# Binding a helix and loop on an ArsR-family regulator

The site on this target, an ArsR-family transcriptional regulator from Lactobacillaceae, posed a mixed chemical problem. A helix ran out into a loop beside a strand, placing histidines, charged groups and backbone polar atoms among hydrophobic side chains. A binder had to cover the nonpolar surface while compensating the polar groups for the water it displaced.

Target sequence: MNIKQSTDETAFKQRIFFALSEPGRYTIVRMLYHVGHEMGCNELNQHVEIDKSTMSYHLRTLREIGMITTRTQGRQKFVTLNTGKIESVFPGLLEKL

Starting antibody Fv: VH: EVQLVESGGGLVQPGGSLRLSCAASGFDSDYHLTHWVRQAPGKGLEWVAYILESYKLTYYADSVKGRFTISADTSKNTAYLQMNSLRAEDTAVYYCARSERGNAYGSIAYWGQGTLVTVSS VL: DIQMTQSPSSLSASVGDRVTITCRASQSIGYRLAWYQQKPGKAPKLLIYSGSNLASGVPSRFSGSRSGTDFTLTISSLQPEDFATYYCQQYLSSLETFGQGTKVEIK

Co-folded model of the target and the binder:
């Protein structure tokens, strides 16, 4: 039995479960994984059937949890899935979504 | 065993059109990104376009935007590149290629043999 | 657009040499970088993904590393089959870009 696991890893795993329990966030994460590159927020919203205010809330939740990174360039906001970080604590999870 | 087979290359006059096909086999989902990457004689690799079939997402390099259209027919496991208003600088070997699903492998793991497009008067 | 600058553009080396090729991104791309090998008349072959991970079937003499926006491909002991052109590629942006290539030639 492997008893050694960082408190930070455990907390992050719990946040991943929390994030993915909501259908909208599940869909966002799954799409970002399949796409593989960053997406503009407007582009993401056009391809996910979620209203704009709900999308903004979900993206903030995912960012605060650490599952996505955002960057701003002018008026555009881009979203990237932190795939390496997620895979480091949950190998194979994203492929199974 | 995965395979990608390009077809449709040939000689065409400037201003003409060609349609390239990329037949895929051995892939078990629609979540692969299908790319076209070209290489002019003696030059480096240039990404042209890609499509993610399941989300109907398409992206184009600036050099081809408005002239080229990438599409897919998932029932035939085939992607297409419609090339219009062809120019001499479009002369290249065109590779069909696919990424692994998702960001973890985000790179282009599967490549076809290439098909030559020559745009010349 | 994210520009990828490779150096050197070409090099000459002998079998057994340690070879190092560098690729610099014009902005942060995290670890979203791949390396490809291409031999004349053939399609490119994926060597390294995510900056440092060896693709399936790639010999362990190949390795990749990252320092900020500088990425390095290293061949620890050059073999006859390693004479080829090498390309880096960023895949953070939807407008993917390749480096200009580095040709590794027999000395």
């Amino acid at each position: 039995m492997n008893i050694k696991q960082s408190t930070d890893e455990t907390a992050f795993k719990q946040r991943i479960f929390f994030a993915l329990s909501e259908p909208g966030r599940y869909t966002i994460v799954r799409m970002l994984y399949h796409v593989g590159h960053e997406m503009g927020c407007n582009e993401l919203n056009q391809h996910v059937e979620i209203d704009k205010s709900t999308m903004s809330y979900h993206l903030r939740t995912l960012r605060e949890i650490g599952m996505i990174t955002t960057r701003t360039q002018g008026r555009q906001k881009f979203v990237t899935l932190n795939t390496g970080k997620i895979e480091s604590v949950f190998p194979g999870l994203l492929e199974k979504l | 065993e995965v395979q990608l087979v390009e077809s449709g290359g040939g000689l065409v006059q400037p201003g003409g059109s060609l349609r390239l096909s990329c037949a895929a086999s051995g892939f078990d989902s629609d979540y692969h990104l299908t790319h076209w990457v070209r290489q002019a004689p003696g030059k480096g690799l240039e990404w042209v376009a890609y499509i993610l079939e399941s989300y109907k997402l398409t992206y184009y390099a600036d050099s081809v935007k408005g002239r080229f259209t990438i599409s897919a027919d998932t029932s035939k496991n085939t992607a297409y590149l419609q090339m219009n208003s062809l120019r001499a600088e479009d002369t290249a070997v065109y590779y069909c290629a696919r990424s692994e699903r998702g960001n973890a492998y985000g790179s282009i793991a599967y490549w076809g043999q290439g098909t030559l497009v020559t745009v010349s008067s | 657009d994210i520009q990828m600058t490779q150096s050197p553009s070409s090099l000459s080396a002998s079998v057994g040499d340690r070879v190092t090729i560098t690729c610099r991104a014009s902005q942060s791309i995290g670890y979203r970088l791949a390396w490809y090998q291409q031999k004349p008349g053939k399609a490119p072959k994926l060597l390294i993904y995510s900056g440092s991970n060896l693709a399936s079937g790639v010999p362990s003499r190949f390795s990749g590393s990252r320092s900020g926006t500088d990425f390095t491909l290293t061949i620890s002991s050059l073999q006859p089959e390693d004479f080829a052109t090498y390309y880096c590629q960023q895949y953070l942006s939807s407008l993917e870009t390749f480096g200009q290539g580095t040709k590794v030639e027999i000395k």

All structures and binding effects described here were computed, and none was measured in a laboratory. Numbering is sequential along each chain and follows no antibody scheme. Each variant was made from the reference, the best design up to that point, and its swaps were carried forward only where stated.

## CDR-H3 and its neighbours

Heavy-chain Y59->L/G102->S, in CDR-H2 and CDR-H3, was predicted to weaken binding. The tyrosine had rested against target H37 and E43 and hydrogen-bonded to E43, whereas leucine made no lasting contact. The serine added a backbone hydrogen bond to target Y33, which apparently did not make up the difference.

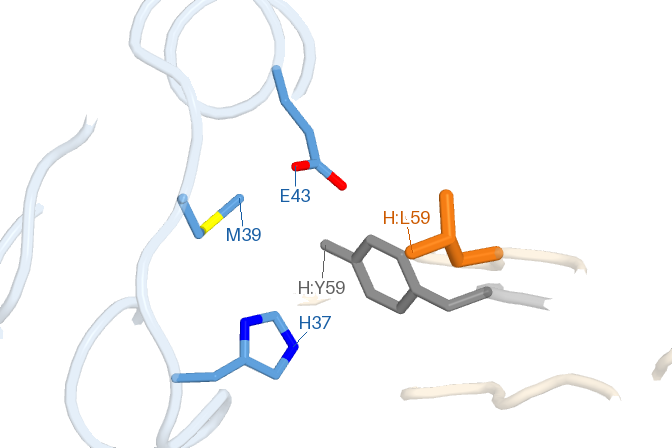
Heavy-chain Y59->L near target H37, M39 and E43, with the old side chain gray, the new one orange and target residues blue. These views use one predicted model apiece and draw its polar contacts as dashes; some don't hold up in repeat predictions, and the text doesn't count them.

Swapping in heavy-chain G102->W/light-chain E96->Y gave a stronger predicted binder, which became the reference. Tryptophan reached target E95 from a position where glycine had only skimmed the surface, and tyrosine met target H37 where glutamate had had no steady partner. Both rings plausibly filled unused space, though their contributions could not be separated.

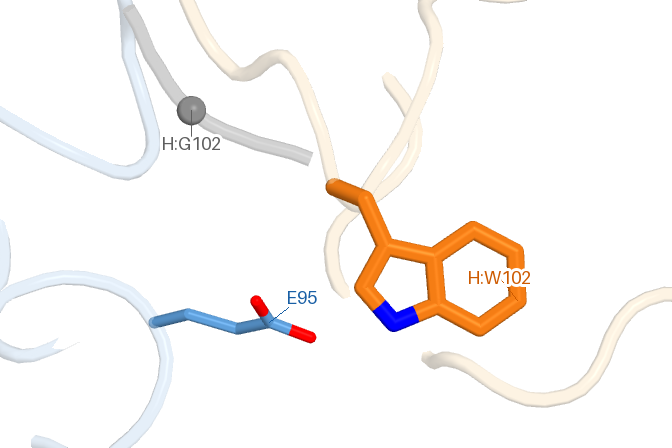
Heavy-chain G102->W beside target E95, with the old binder overlaid on the new pose.

Once heavy-chain N103->G/S107->G was introduced, the modelled interaction strengthened, and both swaps were kept. Neither old residue had held the target steadily. Heavy-chain G103 formed a backbone-to-backbone hydrogen bond with target H34, while G107 remained unengaged, and heavy-chain W102 shifted from target E95 to H34. Glycine's conformational freedom may have let the loop settle against the helix.

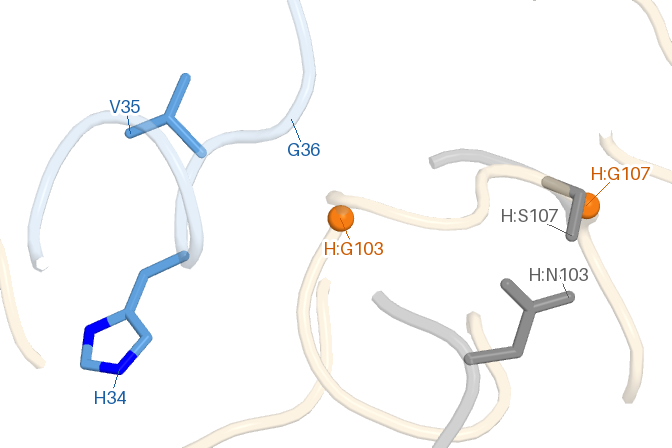
Heavy-chain N103->G/S107->G near target H34, V35 and G36, with the old binder overlaid on the new pose.

## Around target H34, V35 and H37

The predicted verdict on heavy-chain L52->Y/light-chain Y96->D was destabilizing for binding. The new CDR-H2 tyrosine kept leucine's contact with target V35 and added H34. However, aspartate gave up the ring's contact with target H37, and heavy-chain R101 lost its salt bridge to target E95. These losses may have outweighed the added packing.

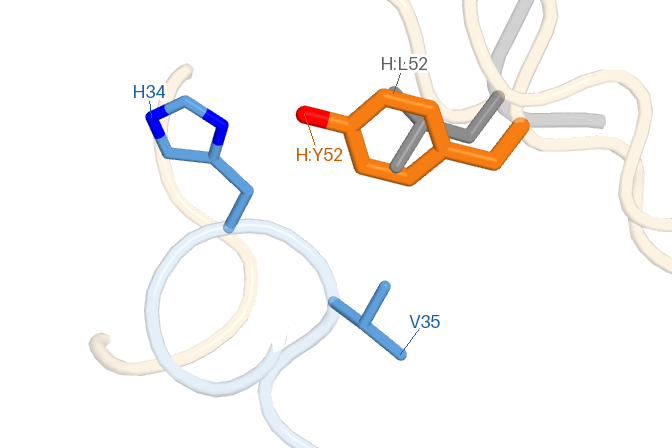
Heavy-chain L52->Y beside target H34 and V35.

Against this target, heavy-chain L52->I/light-chain R32->S was computed to be unfavorable. Isoleucine met target V35 as leucine had. Serine, much shorter than arginine, lost the hydrogen bonds from CDR-L1 to the backbone of target G36 and L81, making it the likelier cause.

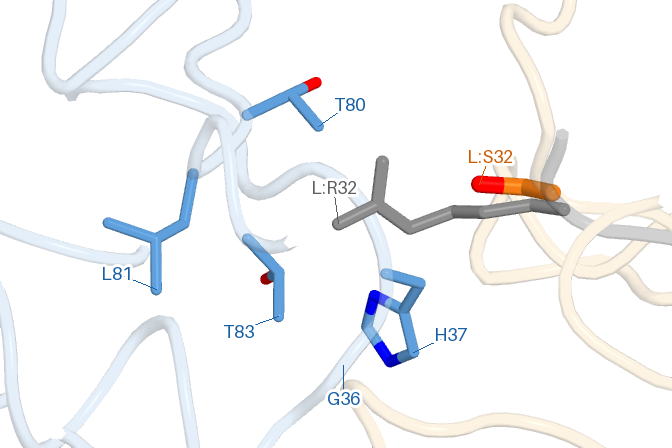
Light-chain R32->S near target G36, H37, T80, L81 and T83.

Heavy-chain W102->L/light-chain S94->G, in CDR-H3 and CDR-L3, was expected to weaken binding. Leucine lay against target E95 instead of H34, and the backbone bond between heavy-chain G103 and target H34 disappeared. Glycine also surrendered most of serine's contact with target H37, so either swap could have loosened the fit.

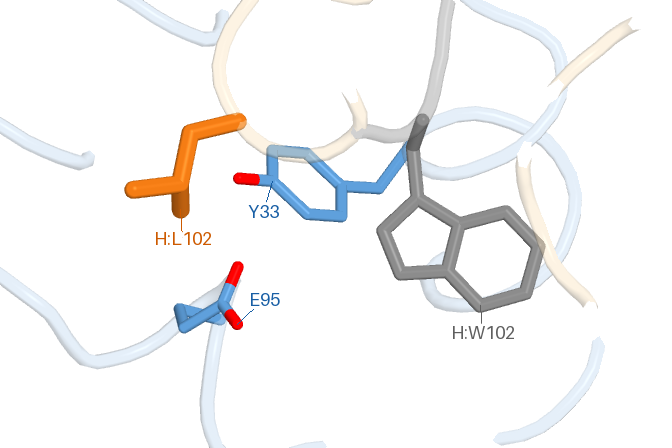
Heavy-chain W102->L near target Y33 and E95, with the old binder overlaid on the new pose.

## The light chain at the target's loop and strand

With light-chain R32->Y/S94->G swapped in, the design ended up a weaker predicted binder. Tyrosine leaned on target T80 but replaced neither of arginine's hydrogen bonds. Target H37 was only grazed by the glycine and also lost contact with light-chain Y96. Packing against the strand seemed a poor exchange for this hold on the loop.

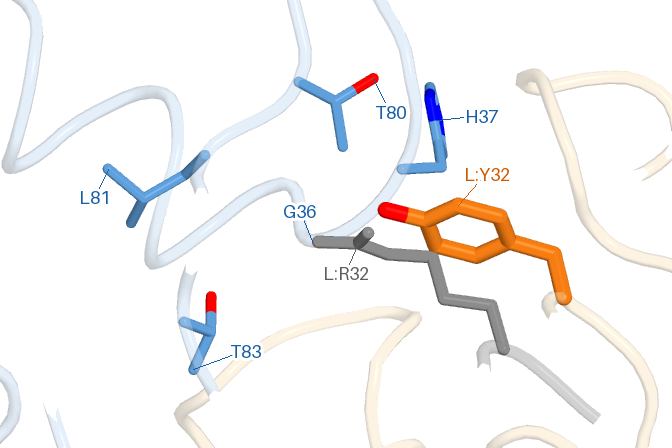
Light-chain R32->Y near target G36, H37, T80, L81 and T83.

Once light-chain R32->G/S94->L was introduced, the modelled interaction weakened sharply. Leucine preserved serine's contact with target H37, but glycine had no side chain to offer the backbone of target G36 and L81. The missing bonds probably mattered, although the contacts did not explain why the drop exceeded those of the earlier arginine replacements.

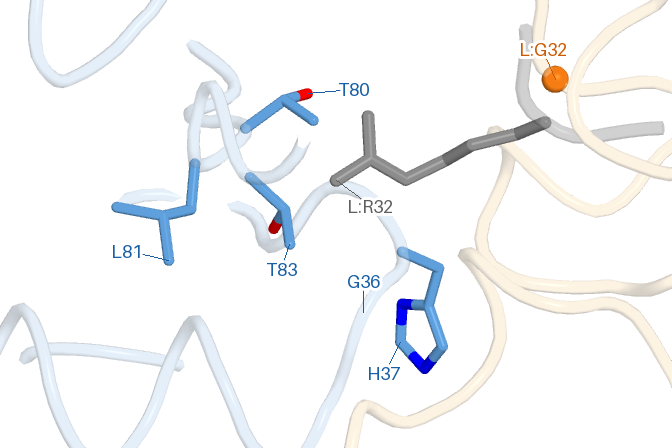
Light-chain R32->G near target G36, H37, T80, L81 and T83.

For light-chain R32->T/L92->I, the computed verdict was strongly destabilizing for binding. Threonine lost arginine's bonds to the target backbone. Isoleucine kept the backbone hydrogen bond with target E38 but lost leucine's packing there, perhaps because it branches closer to the main chain. The salt bridge from heavy-chain R101 to target E95 also vanished.

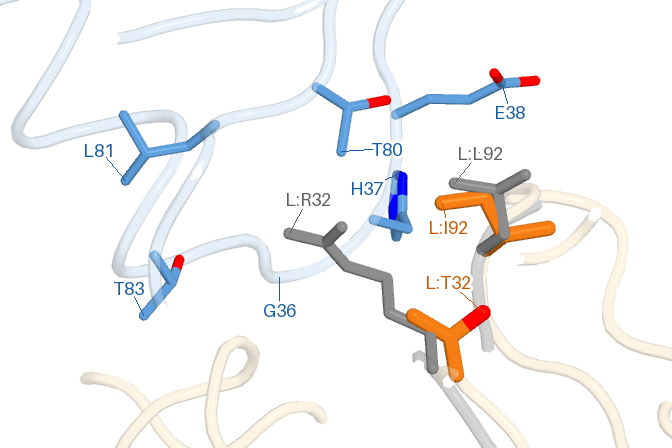
Light-chain R32->T/L92->I near target G36, H37, E38, T80, L81 and T83.

## The interface tyrosines and the CDR-H3 backbone

Heavy-chain Y55->N/light-chain Y96->L was predicted to be highly unfavorable. The CDR-H2 tyrosine had covered target M31 and H34 and hydrogen-bonded to H34, while asparagine scarcely reached either. Leucine also lost the light-chain ring's contact with target H37. Taking an aromatic partner from both histidines at once plausibly accounted for the large loss.

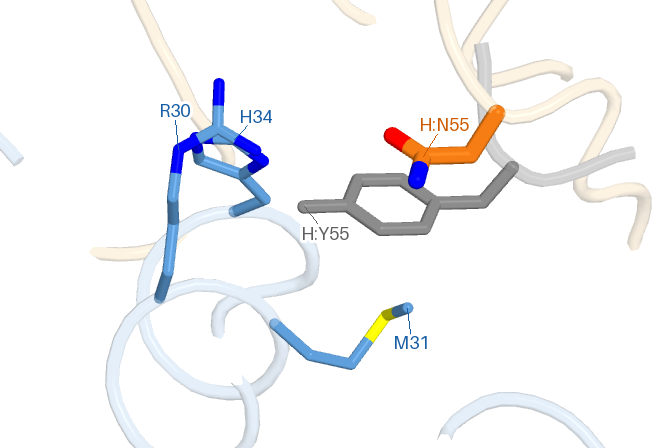
Heavy-chain Y55->N near target R30, M31 and H34.

Heavy-chain Y59->N/Y105->F, in CDR-H2 and CDR-H3, left predicted binding about as it was, and the reference stood. Asparagine gave up the contacts with target H37 and E43, while phenylalanine kept target Y33 and added T83 and E87. Gains may have offset losses, or the lost contacts may have been worth little.

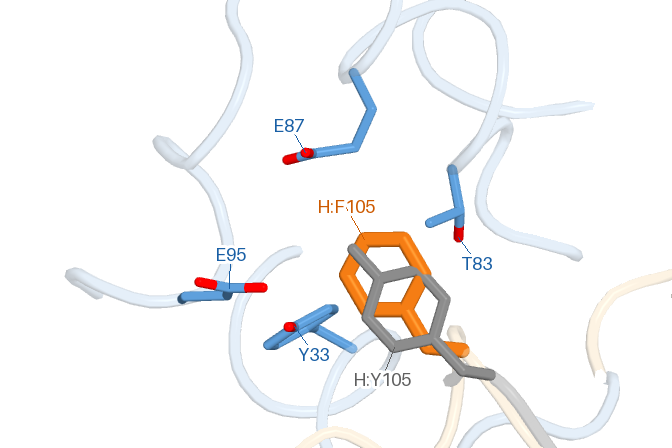
Heavy-chain Y105->F near target Y33, T83, E87 and E95.

Swapping in heavy-chain A104->P/light-chain Y91->D gave a much weaker predicted binder. Proline, which has no amide hydrogen, touched target G36 but lost alanine's packing and backbone hydrogen bond with target Y33. Aspartate, like the tyrosine before it, hardly met the target, and light-chain R32 lost its bond to target L81. Either the stiffened loop or the new charge could have been responsible.

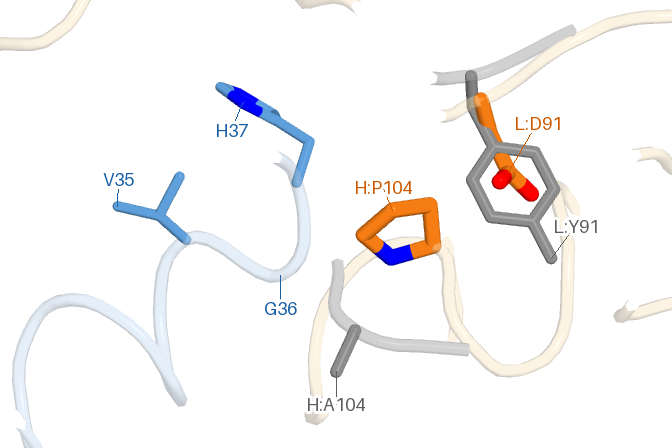
Heavy-chain A104->P/light-chain Y91->D near target V35, G36 and H37, with the old binder overlaid on the new pose.

Once heavy-chain Y31->N/light-chain Y91->T was introduced, the computed interaction strengthened, and this variant became the reference. In CDR-H1, asparagine settled against target H34, where the previous reference's tyrosine had made no stable contact. Threonine only brushed target G36 and H37, as its predecessor had. Smaller side chains may have eased the fit, but the contacts explained little.

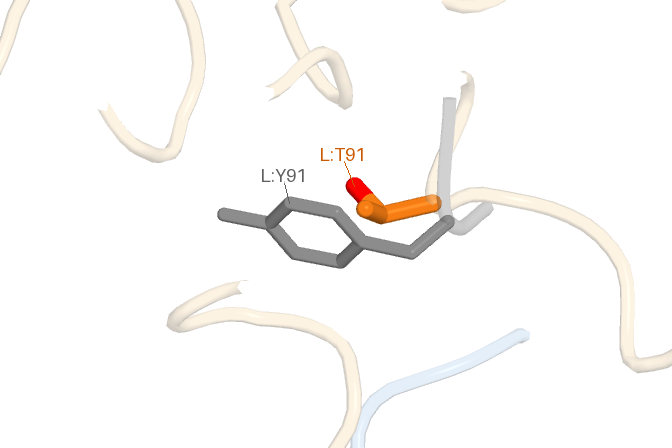
Light-chain Y91->T, with no target residue near enough to be drawn.

## CDR-H2 and the flanks of the site

The modelled verdict on heavy-chain L57->I/light-chain S93->Y was destabilizing for binding. Isoleucine retained leucine's contacts with target M31 and H47. Where serine had grazed target H37, tyrosine lay against E38, and light-chain L92 stopped packing on that glutamate. The ring may simply have displaced a better partner.

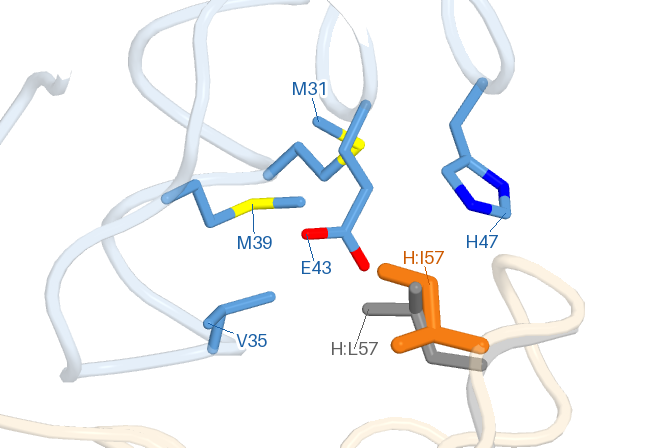
Heavy-chain L57->I near target M31, V35, M39, E43 and H47.

Heavy-chain N31->D/Y55->S came out unfavorable in the predictions. Aspartate stayed against target H34 and gained a salt bridge to R30. Serine, however, lost tyrosine's packing on target M31 and H34 along with its hydrogen bond, and heavy-chain L52 came away from target V35. The new charge pair apparently could not repay this lost coverage of the helix.

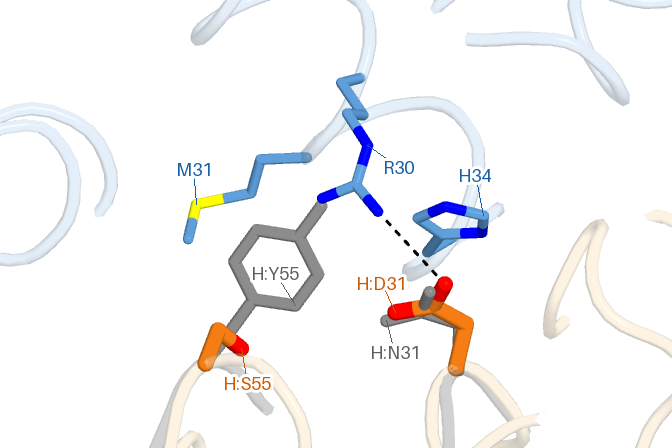
Heavy-chain N31->D/Y55->S near target R30, M31 and H34.

Heavy-chain K56->S/R101->K, in CDR-H2 and CDR-H3, left expected binding essentially unchanged and was not adopted. Position 56 only skirted target H47 before and after. The arginine had no salt bridge to target E95 in this reference, and lysine was similarly peripheral, so there was probably little to lose.

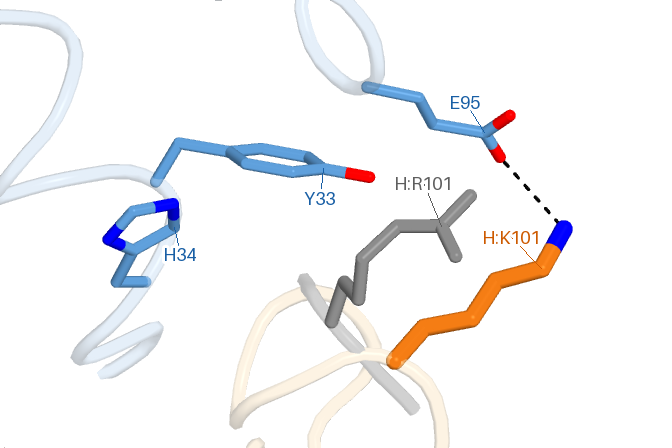
Heavy-chain R101->K near target Y33, H34 and E95.

With heavy-chain R101->L/light-chain R32->W swapped in, the design became a weaker binder in the model. Leucine shed only marginal contacts. Tryptophan kept the light-chain arginine's packing on target T80 but not its bonds to G36 and L81, again suggesting that bulk could not replace well-placed hydrogen-bond donors.

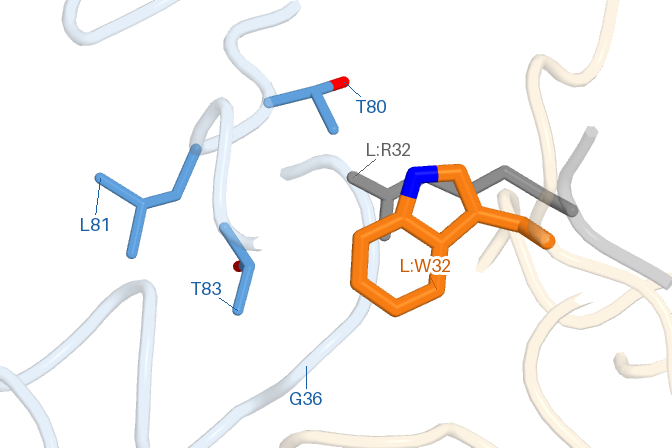
Light-chain R32->W near target G36, T80, L81 and T83.

Once heavy-chain Y55->F/Y105->S was introduced, the predicted interaction weakened greatly. Phenylalanine still covered target M31 and H34 and added R30, but it had no hydroxyl and lost the hydrogen bond to H34. Serine abandoned target T83 and G84 and only just reached G36. The missing bond, the missing CDR-H3 ring or both could have caused the drop.

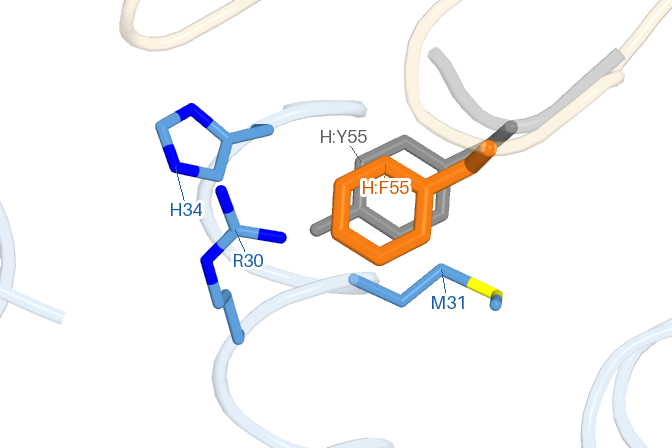
Heavy-chain Y55->F near target R30, M31 and H34.

## The assembled interface

The best design carried heavy-chain Y31->N/G102->W/N103->G/S107->G and light-chain Y91->T/E96->Y. It was predicted to bind far better than the start, and its interface was modelled with confidence.

Final sequence: VH: EVQLVESGGGLVQPGGSLRLSCAASGFDSDNHLTHWVRQAPGKGLEWVAYILESYKLTYYADSVKGRFTISADTSKNTAYLQMNSLRAEDTAVYYCARSERWGAYGGIAYWGQGTLVTVSS VL: DIQMTQSPSSLSASVGDRVTITCRASQSIGYRLAWYQQKPGKAPKLLIYSGSNLASGVPSRFSGSRSGTDFTLTISSLQPEDFATYYCQQTLSSLYTFGQGTKVEIK

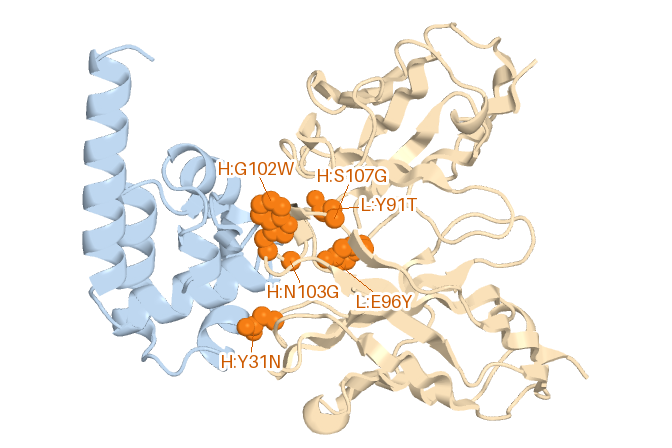
The whole final complex, with the target pale blue, the binder pale orange and side chains that differ from the start as orange spheres.

The predictions favored a binder that covered the target's histidines and hydrogen-bonded to the backbone around the helix end. Since swaps came in pairs, each positional preference remained an inference. The clearest were arginine at light-chain 32, bridging target G36 and L81, and tyrosine at heavy-chain 55, offering both ring and hydroxyl to target H34. Every variant that replaced either fared worse.

In CDR-H3, the favored arrangement was small residues at heavy-chain 103 and 104, bonding to the backbone of target H34 and V35, between aromatics at 102 and 105. Heavy-chain L52 and L57 supplied hydrophobic packing, heavy-chain Y50 and Y59 and light-chain S94 surrounded target H37, and light-chain L92 held target E38. The predictions also leaned toward tyrosine at light-chain 96, although its H37 contact did not persist in the final model, and toward small, neutral polar residues at heavy-chain 31 and light-chain 91.

Heavy-chain 56 and 101 looked tolerant of polar swaps, and heavy-chain Y59 was replaceable in one pairing. The predictions argued against proline at heavy-chain 104, aspartate at light-chain 91 or 96, a bulky ring at light-chain 93, and trading hydrogen bonds to the target backbone for packing alone.